# Antibody substitutions at an interface with ribonuclease VapC

The target was the bacterial ribonuclease VapC.

Target sequence: MFVLDTNVISETFKPRPDAGVATWMDSSLATRSYVTAMTKAELLVGLANMPDGKRKAALGSVIGAFFTTWLKTPVLAFGDREAEAYAEIVSKRRFLGRPIREFDAQIASVARSRGFAVVTRNVADFSDCGINIVNPWEGA

Starting antibody Fv, numbered sequentially along each chain: VH: QVQLVQSGAEVKKPGASVKVSCKAFGYTFTSRSVHWVRQAPGQGLEWVGWIKPGNGDTRYAQKFQGRVTMTRDTSISTAYMELSRLRSDDTAVYYCARMPEGFTDSSGSWGQGTMVTVSS VL: DIQMTQSPSSVSASVGDRVTIACQASQYISLDLNWYQQRPGKAPQLLIYKAFRYGSGVPSRFSGSGSGTDFTLTINSLQPEDFATYYCQQDNSYPYTFGGGTKLEIK

Here is the predicted structure of the unmutated complex.
Amino acid sequence: MFVLDTNVISETFKPRPDAGVATWMDSSLATRSYVTAMTKAELLVGLANMPDGKRKAALGSVIGAFFTTWLKTPVLAFGDREAEAYAEIVSKRRFLGRPIREFDAQIASVARSRGFAVVTRNVADFSDCGINIVNPWEGA
Amino acid sequence: QVQLVQSGAEVKKPGASVKVSCKAFGYTFTSRSVHWVRQAPGQGLEWVGWIKPGNGDTRYAQKFQGRVTMTRDTSISTAYMELSRLRSDDTAVYYCARMPEGFTDSSGSWGQGTMVTVSS
Amino acid sequence: DIQMTQSPSSVSASVGDRVTIACQASQYISLDLNWYQQRPGKAPQLLIYKAFRYGSGVPSRFSGSGSGTDFTLTINSLQPEDFATYYCQQDNSYPYTFGGGTKLEIK
Repeated sequence: MFVLDTNVISETFKPRPDAGVATWMDSSLATRSYVTAMTKAELLVGLANMPDGKRKAALGSVIGAFFTTWLKTPVLAFGDREAEAYAEIVSKRRFLGRPIREFDAQIASVARSRGFAVVTRNVADFSDCGINIVNPWEGA
Repeated sequence: QVQLVQSGAEVKKPGASVKVSCKAFGYTFTSRSVHWVRQAPGQGLEWVGWIKPGNGDTRYAQKFQGRVTMTRDTSISTAYMELSRLRSDDTAVYYCARMPEGFTDSSGSWGQGTMVTVSS
Repeated sequence: DIQMTQSPSSVSASVGDRVTIACQASQYISLDLNWYQQRPGKAPQLLIYKAFRYGSGVPSRFSGSGSGTDFTLTINSLQPEDFATYYCQQDNSYPYTFGGGTKLEIK
């Protein structure tokens, strides 16, 4: 099972997404993949920060269609059960001198608490989090 | 190199039946639906239905329900559309096609078309 | 059935022009709108799917936009090969339905 990072989902919103990402998203693995509430929040903040106009309206429609029609799995929350994994991830990355961003730590803790891999372009952002990482840009 | 190759033109009398074939190349035949679309001379496009070659499931536009039957033979990667009780307004070019499915699927290959003429 | 209304029914334009074709659905179809190009005597070819995505090998001078009920196809810098008939088609609900077509002619 997989958790999709924000950059994977954003890529699918392009008129010509990367071929590796498109192939991965058309696979059976993608249909059983999850998105976290943190990733949903990032997408919605990105939309909210755009000036009103045709581009904002178009992106809003695409985000809406993704969450209401395409995504077949529930959006995963960060909750009490993720808290221990979060603390371990943040502490380890800080000890290694490579602090992790709070949203990335939350995403990683959701994936780790469920035994899921993370799908992302930015492998380094999720290194040493006790999770498997898939980069669809580097081969499908 | 997805390719759909259709059977040749047919001339039929009213009340007859016609069966058009569509042979698929360059992809796994059972992995995608085959759609049928027709176009009367000088007119627009009209969706007839689809078949899922993997299990034989079909969906027909209500207008054709009871007169159209879609089948397939997976051993030769071929889909068929049979239209019965033909009338003059069934005169059209009949296309088989792969159409986009899901959010990222860019399927869009069409056969060359089969002219079916219904005249007395 | 969802009715798809295209406008204009025909348009004359010159090579290099910008052309916009409109398509309106009789009910909400989200992003479930495809655009096809059909040259005389040929089968239709997919240009745009999901309102904004490019079909295989489609040049970037084509672009699609819109959602819900109102959609547009824009062709920037027309080329000689672009003179054809264009159809929109919804795949939100069965039966799938097409617009009446827009014939793009050389001026």

Every structure and outcome described here was computed by structure prediction, and no binding was measured.

## 1. Heavy-chain Phe103→Gly + light-chain Phe52→Asn

This pair was predicted to be severely damaging relative to the starting design, the first parent. Heavy-chain Phe103, in CDR-H3, had rested against target Trp70, while light-chain Phe52, in CDR-L2, had covered target Phe13, Lys14, Pro15 and Val62. Without the two rings, the antibody could not be placed reliably. Lost nonpolar packing was a likely cause, although neither substitution could be blamed individually.

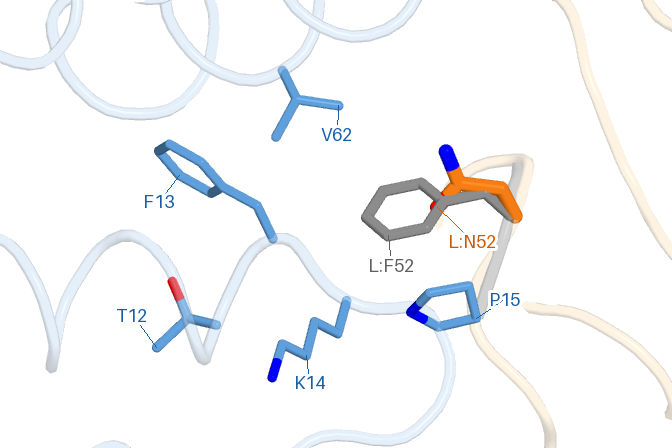
Light-chain Phe52→Asn overlaid on the parent's pose, with the old side chain gray, the new one orange and target residues, including Phe13, Pro15 and Val62, blue. Dashes in these pictures mark polar contacts in a single prediction; only those that persist from model to model count as bonds in the text.

## 2. Heavy-chain Phe103→Tyr + light-chain Arg53→Ile

These substitutions were also predicted to be highly damaging. Heavy-chain position 103 kept its ring and gained a hydroxyl, whereas isoleucine could not supply the side-chain hydrogen bond from light-chain Arg53 to the backbone of target Thr12. That loss may have mattered, but no dependable pose emerged to show it.

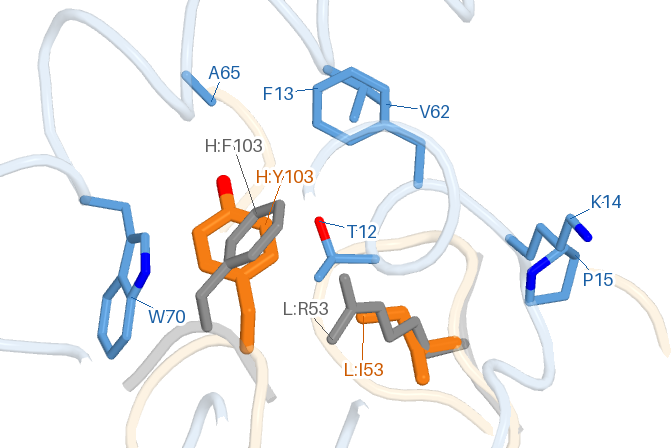
Heavy-chain Phe103→Tyr + light-chain Arg53→Ile overlaid on the parent's pose, near target Thr12, Pro15 and Trp70.

## 3. Heavy-chain Thr104→Leu + Asp105→Tyr

Changing these CDR-H3 neighbours was predicted to be damaging. Heavy-chain Thr104 had hydrogen-bonded to target Asp26, which heavy-chain Asp105 only grazed. Leucine lacked a hydroxyl to offer the carboxylate, a plausible cost, though the added bulk of tyrosine could also have contributed. The new contacts were uncertain.

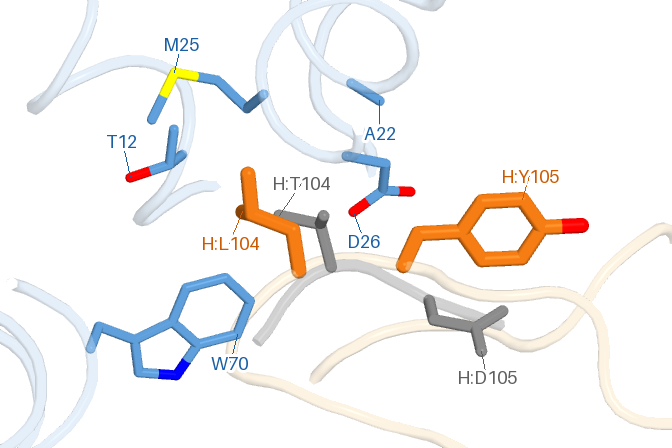
Heavy-chain Thr104→Leu + Asp105→Tyr near target Ala22, Met25, Asp26 and Trp70.

## 4. Light-chain Phe52→Arg

Arginine at this position was predicted to be damaging. It replaced the flat ring lying on target Phe13, Lys14, Pro15 and Val62 with a flexible, charged side chain, and the pose became uncertain. A largely nonpolar patch bordered by lysine was probably a poor setting for a positive charge.

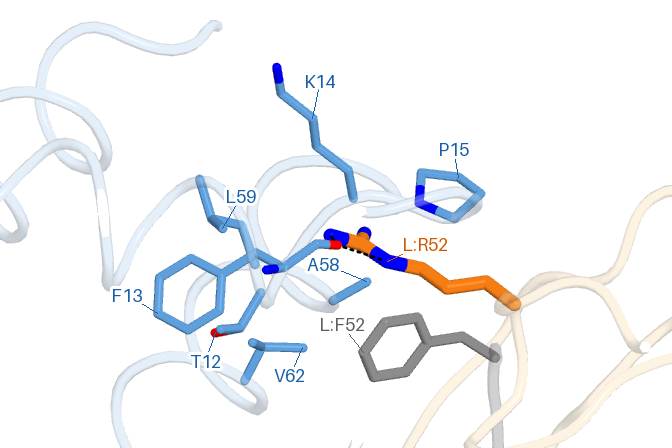
Light-chain Phe52→Arg near target Phe13, Lys14, Pro15 and Val62.

## 5. Light-chain Phe52→Arg + Tyr54→Asp

The prediction for this combination was strongly damaging. In the parent, light-chain Tyr54 had lain against target Pro15 and Arg16 and shared a backbone-to-backbone hydrogen bond with that proline. The candidate had no trustworthy pose and fell further than arginine alone had, suggesting a separate cost for removing the second CDR-L2 ring.

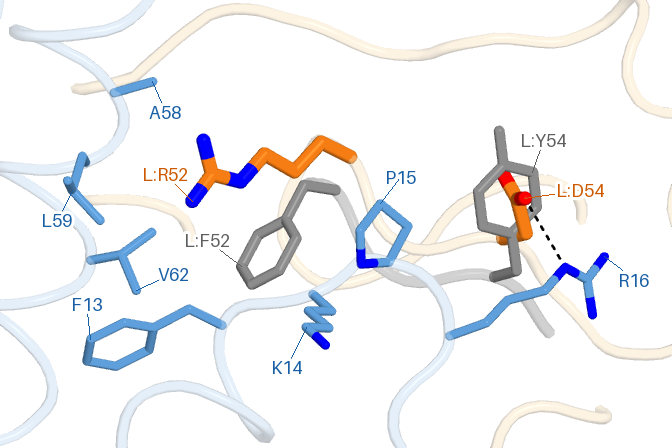
Light-chain Phe52→Arg + Tyr54→Asp near target Phe13, Pro15, Arg16 and Val62.

## 6. Light-chain Phe52→Val

Valine was predicted to be severely damaging. Although nonpolar, it was probably too short to span the patch from target Phe13 to Val62 as the ring had, and the complex was left poorly defined. Since the longer arginine had cost less, reach appeared to matter here as well as hydrophobicity.

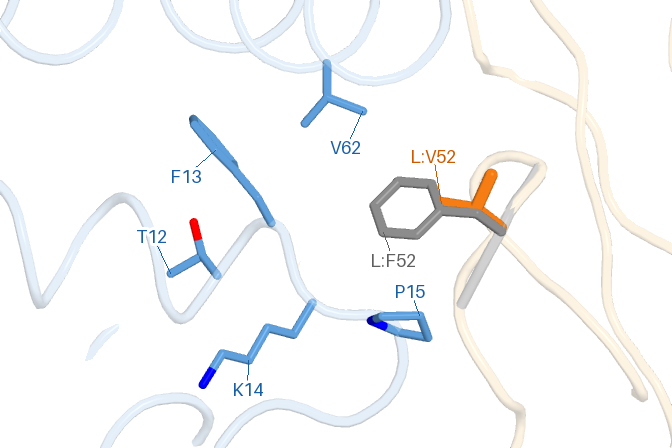
Light-chain Phe52→Val overlaid on the parent's pose, near target Phe13, Pro15 and Val62.

## 7. Light-chain Tyr54→Asp

On its own, this substitution was predicted to be highly damaging. Aspartate could in principle have paired with target Arg16, but no reliable arrangement was found. The broad face of tyrosine against target Pro15 and Arg16 seemed more useful than a complementary charge.

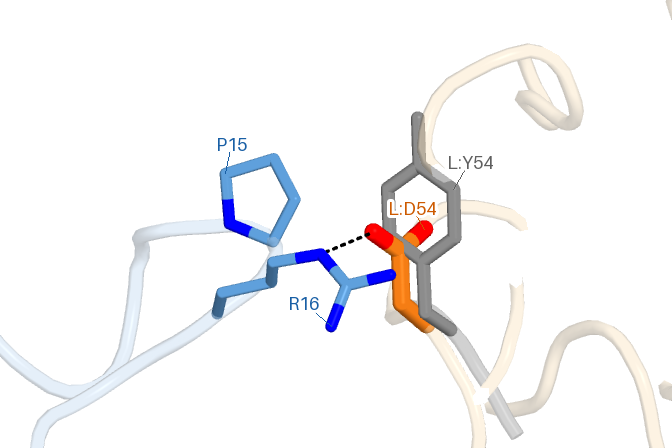
Light-chain Tyr54→Asp beside target Pro15 and Arg16.

## 8. Light-chain Tyr54→Phe

Phenylalanine was predicted to be damaging, though less so than aspartate. Keeping a ring for target Pro15 and Arg16 may have limited the loss, but the pose was still uncertain. The parent's hydrogen bond here involved only backbone atoms, so its contacts did not explain why the hydroxyl mattered.

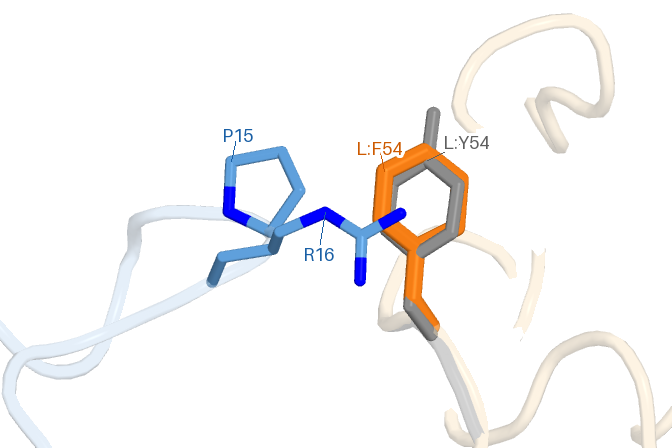
Light-chain Tyr54→Phe beside target Pro15 and Arg16.

## 9. Heavy-chain Glu101→Arg

This charge reversal in CDR-H3 was predicted to be strongly advantageous, and the candidate became the parent. Neither glutamate nor arginine touched the target consistently. The gains appeared at heavy-chain Phe103, which now met target Ala22 and Met25 and hydrogen-bonded through its backbone to target Asp26. Replacing a negative charge with a positive one may have let the loop settle closer to that aspartate.

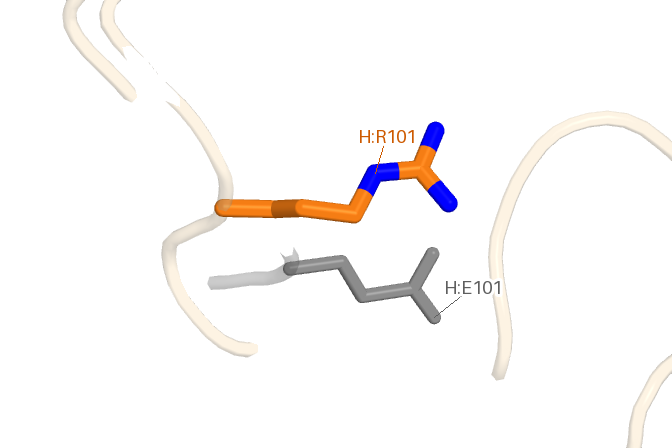
Heavy-chain Glu101→Arg, with no target residue near enough to be drawn.

## 10. Heavy-chain Thr104→Asn

Asparagine was predicted to be severely damaging. In the new parent, heavy-chain Thr104 had pressed against target Asp26 and hydrogen-bonded to it through both backbone and side chain. The candidate could not be positioned with confidence. Polarity alone seemed insufficient, perhaps because the longer amide could not reproduce the geometry of threonine's hydroxyl.

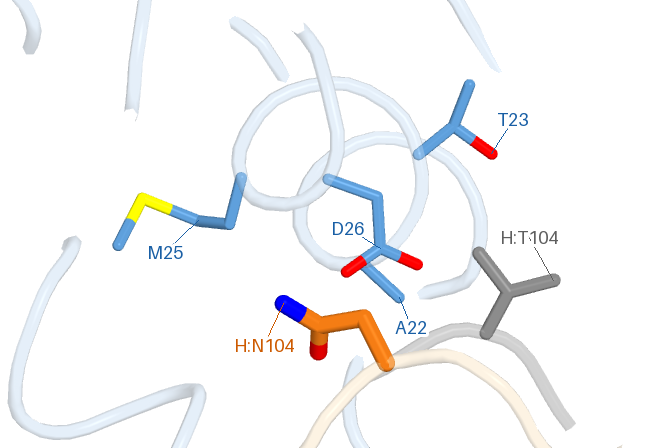
Heavy-chain Thr104→Asn overlaid on the parent's pose, near target Ala22, Thr23 and Asp26.

## 11. Heavy-chain Gly102→Tyr + light-chain Leu31→Phe

Together these were predicted to be advantageous, and both were carried forward. Glycine had only brushed target Asp26, whereas heavy-chain Tyr102 made a backbone hydrogen bond to it and packed against target Trp70. Heavy-chain Arg101 now also touched target Asp26 and hydrogen-bonded to its backbone. In CDR-L1, light-chain Phe31 kept leucine's contacts with target Ser61 and Val62 and added Ala65.

In exchange, light-chain Phe52 lost contact with target Phe13 and Lys14, and light-chain Ser67 lost its hydrogen bond to target Ser61. The added contacts apparently outweighed these losses, but the credit could not be divided between the substitutions.

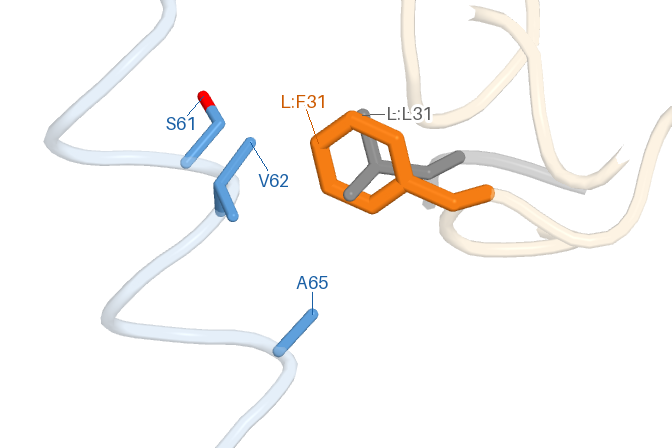
Light-chain Leu31→Phe beside target Ser61, Val62 and Ala65.

## 12. Light-chain Phe31→Leu + Arg53→Tyr

This pair was predicted to be tolerated, with essentially no net change, so the parent was kept. Leucine touched target Val62 and Ala65 but not Ser61. Tyrosine preserved arginine's hydrogen bond to the backbone of target Thr12 and added packing on target Thr12, Pro15 and Pro17. Light-chain Phe52 regained target Phe13, and light-chain Ser67 again bonded to target Ser61. Extra contacts thus did not guarantee a better prediction.

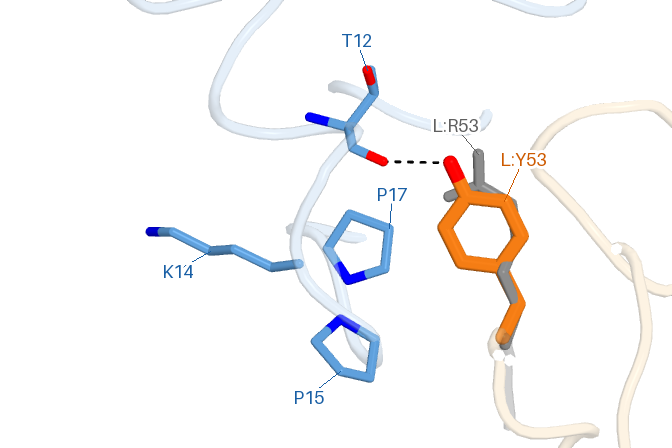
Light-chain Arg53→Tyr near target Thr12, Pro15 and Pro17.

## 13. Heavy-chain Arg101→Tyr

Tyrosine here was predicted to be damaging. It still lay against target Asp26, but arginine's hydrogen bond to that residue's backbone was gone, as was the positive charge. Together with the earlier replacement of glutamate, this suggested that the position favored a cationic hydrogen-bond donor over bulk alone.

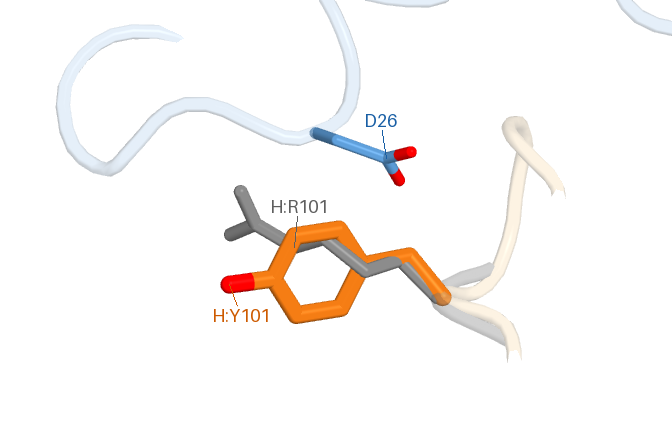
Heavy-chain Arg101→Tyr beside target Asp26.

## 14. Heavy-chain Thr104→Gln + light-chain Phe31→Asn

The two amides were predicted to be strongly damaging. Heavy-chain Gln104 touched target Ala22, Thr23 and Asp26 and kept its backbone hydrogen bond to the aspartate, but threonine's side-chain bond was lost. Light-chain Asn31 traded packing on target Ser61, Val62 and Ala65 for a hydrogen bond to that serine. Either loss could have been responsible. Renewed contacts from light-chain Phe52 to target Phe13 and from light-chain Ser67 to target Ser61 did not compensate.

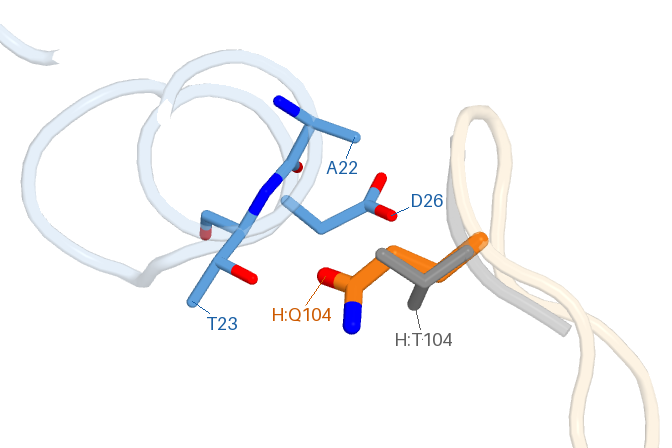
Heavy-chain Thr104→Gln near target Ala22, Thr23 and Asp26.

## 15. Heavy-chain Phe103→Tyr + light-chain Phe31→Leu

Predicted to be advantageous, this candidate became the parent. Heavy-chain Tyr103 made the same contacts as phenylalanine, lying among target Thr12, Ala22, Met25, Asp26 and Trp70 with a backbone hydrogen bond to the aspartate. Light-chain Leu31 gave up target Ser61 but kept Val62 and Ala65, while light-chain Phe52 recovered target Phe13 and light-chain Ser67 its bond to target Ser61.

Both contacts had returned whenever light-chain Phe31 was replaced, suggesting that its ring hindered them. The source of the improvement was not isolated, however. The result did show that heavy-chain Tyr103, part of the damaging pair in candidate 2, could be accommodated in this setting.

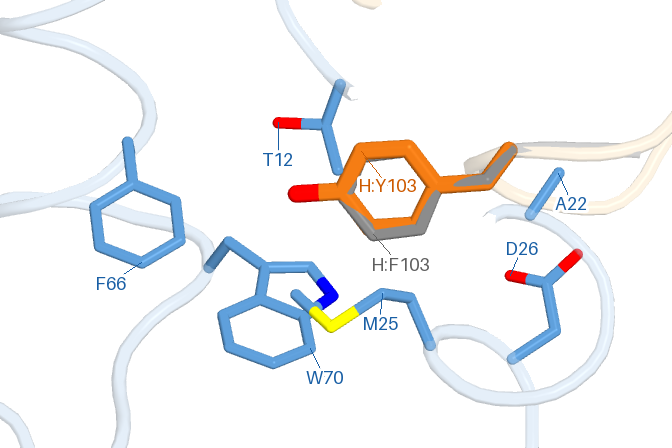
Heavy-chain Phe103→Tyr among target Thr12, Ala22, Met25, Asp26, Phe66 and Trp70.

## 16. Light-chain Tyr54→Asp

In this parent, aspartate was again predicted to be damaging. It kept the backbone hydrogen bond with target Pro15, still touched target Arg16 and formed a salt bridge with it. However, packing on the proline disappeared, along with a hydrogen bond from light-chain Ser60 to target Arg16. The charge pair apparently did not repay those losses.

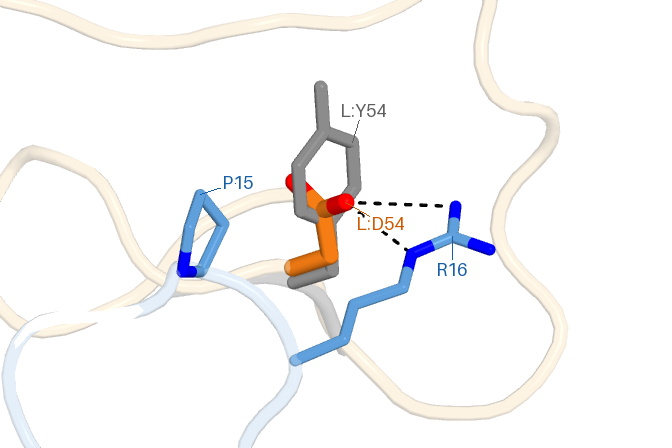
Light-chain Tyr54→Asp beside target Pro15 and Arg16.

## 17. Heavy-chain Arg101→His + light-chain Arg53→Tyr

This combination was predicted to be severely damaging. Heavy-chain Arg101 and light-chain Arg53 had hydrogen-bonded to the target backbone at Asp26 and Thr12, respectively, and no reliable pose remained without them. Light-chain Tyr53 had been tolerated in candidate 12, so the shorter, mostly neutral histidine was the likelier cause, although it was never tested alone.

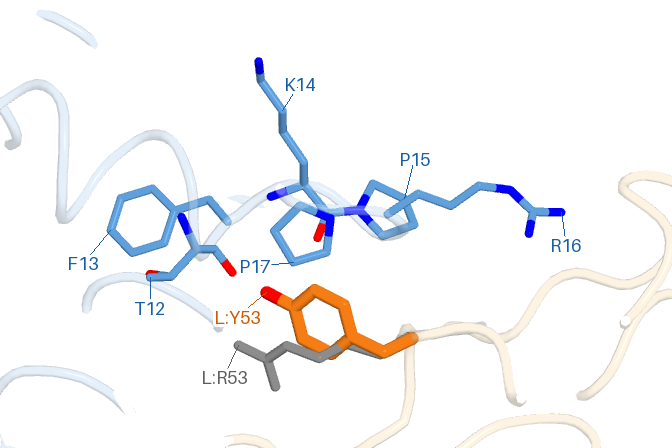
Light-chain Arg53→Tyr overlaid on the parent's pose, near target Thr12, Pro15 and Pro17.

## The final design and what the predictions favored

Candidate 15 was the best overall and was predicted to be far better than the starting design. It carried heavy-chain Glu101→Arg + Gly102→Tyr + Phe103→Tyr with the original light chain, and its interface was modelled with confidence.

Final sequence: VH: QVQLVQSGAEVKKPGASVKVSCKAFGYTFTSRSVHWVRQAPGQGLEWVGWIKPGNGDTRYAQKFQGRVTMTRDTSISTAYMELSRLRSDDTAVYYCARMPRYYTDSSGSWGQGTMVTVSS VL: DIQMTQSPSSVSASVGDRVTIACQASQYISLDLNWYQQRPGKAPQLLIYKAFRYGSGVPSRFSGSGSGTDFTLTINSLQPEDFATYYCQQDNSYPYTFGGGTKLEIK

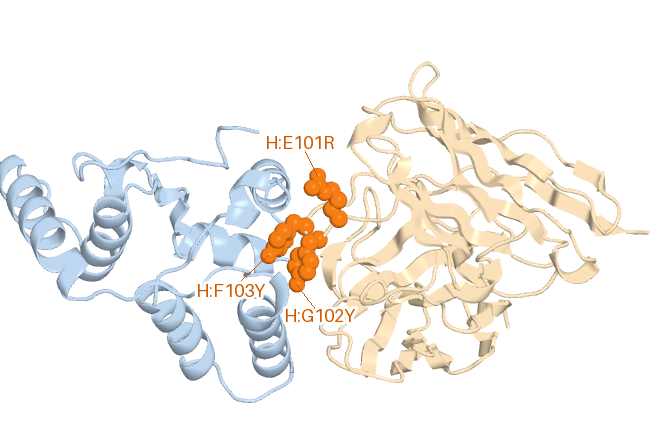
The whole final complex, with the target pale blue, the antibody pale orange and the side chains that differ from the start as orange spheres.

Around target Asp26 and Trp70, the predictions favored a CDR-H3 combining hydrogen-bond donors with aromatic rings. On the heavy chain, this meant a long, positive Arg101 beside the aspartate, Tyr102 against the tryptophan, an aromatic residue at 103 reaching target Ala22, Met25 and Trp70, and Thr104 offering its hydroxyl to the aspartate.

On the light chain, they favored the rings of Phe52 and Tyr54 against the target loop around Pro15, and a nonpolar Leu31 on the target helix at Val62 and Ala65. Light-chain position 53 appeared to need a donor for the backbone of target Thr12. Framework residues completed the interface, with light-chain Val58 and Ser60 hydrogen-bonding to target Arg16 and light-chain Ser67 to target Ser61.

The predictions disfavored glutamate or tyrosine at heavy-chain 101, every candidate that replaced heavy-chain Thr104, small or charged side chains at light-chain 52 and 54, and even removal of the light-chain Tyr54 hydroxyl. Candidates that gained a salt bridge or hydrogen bond at the expense of nonpolar packing were predicted to be worse for the exchange or for the substitution that accompanied it.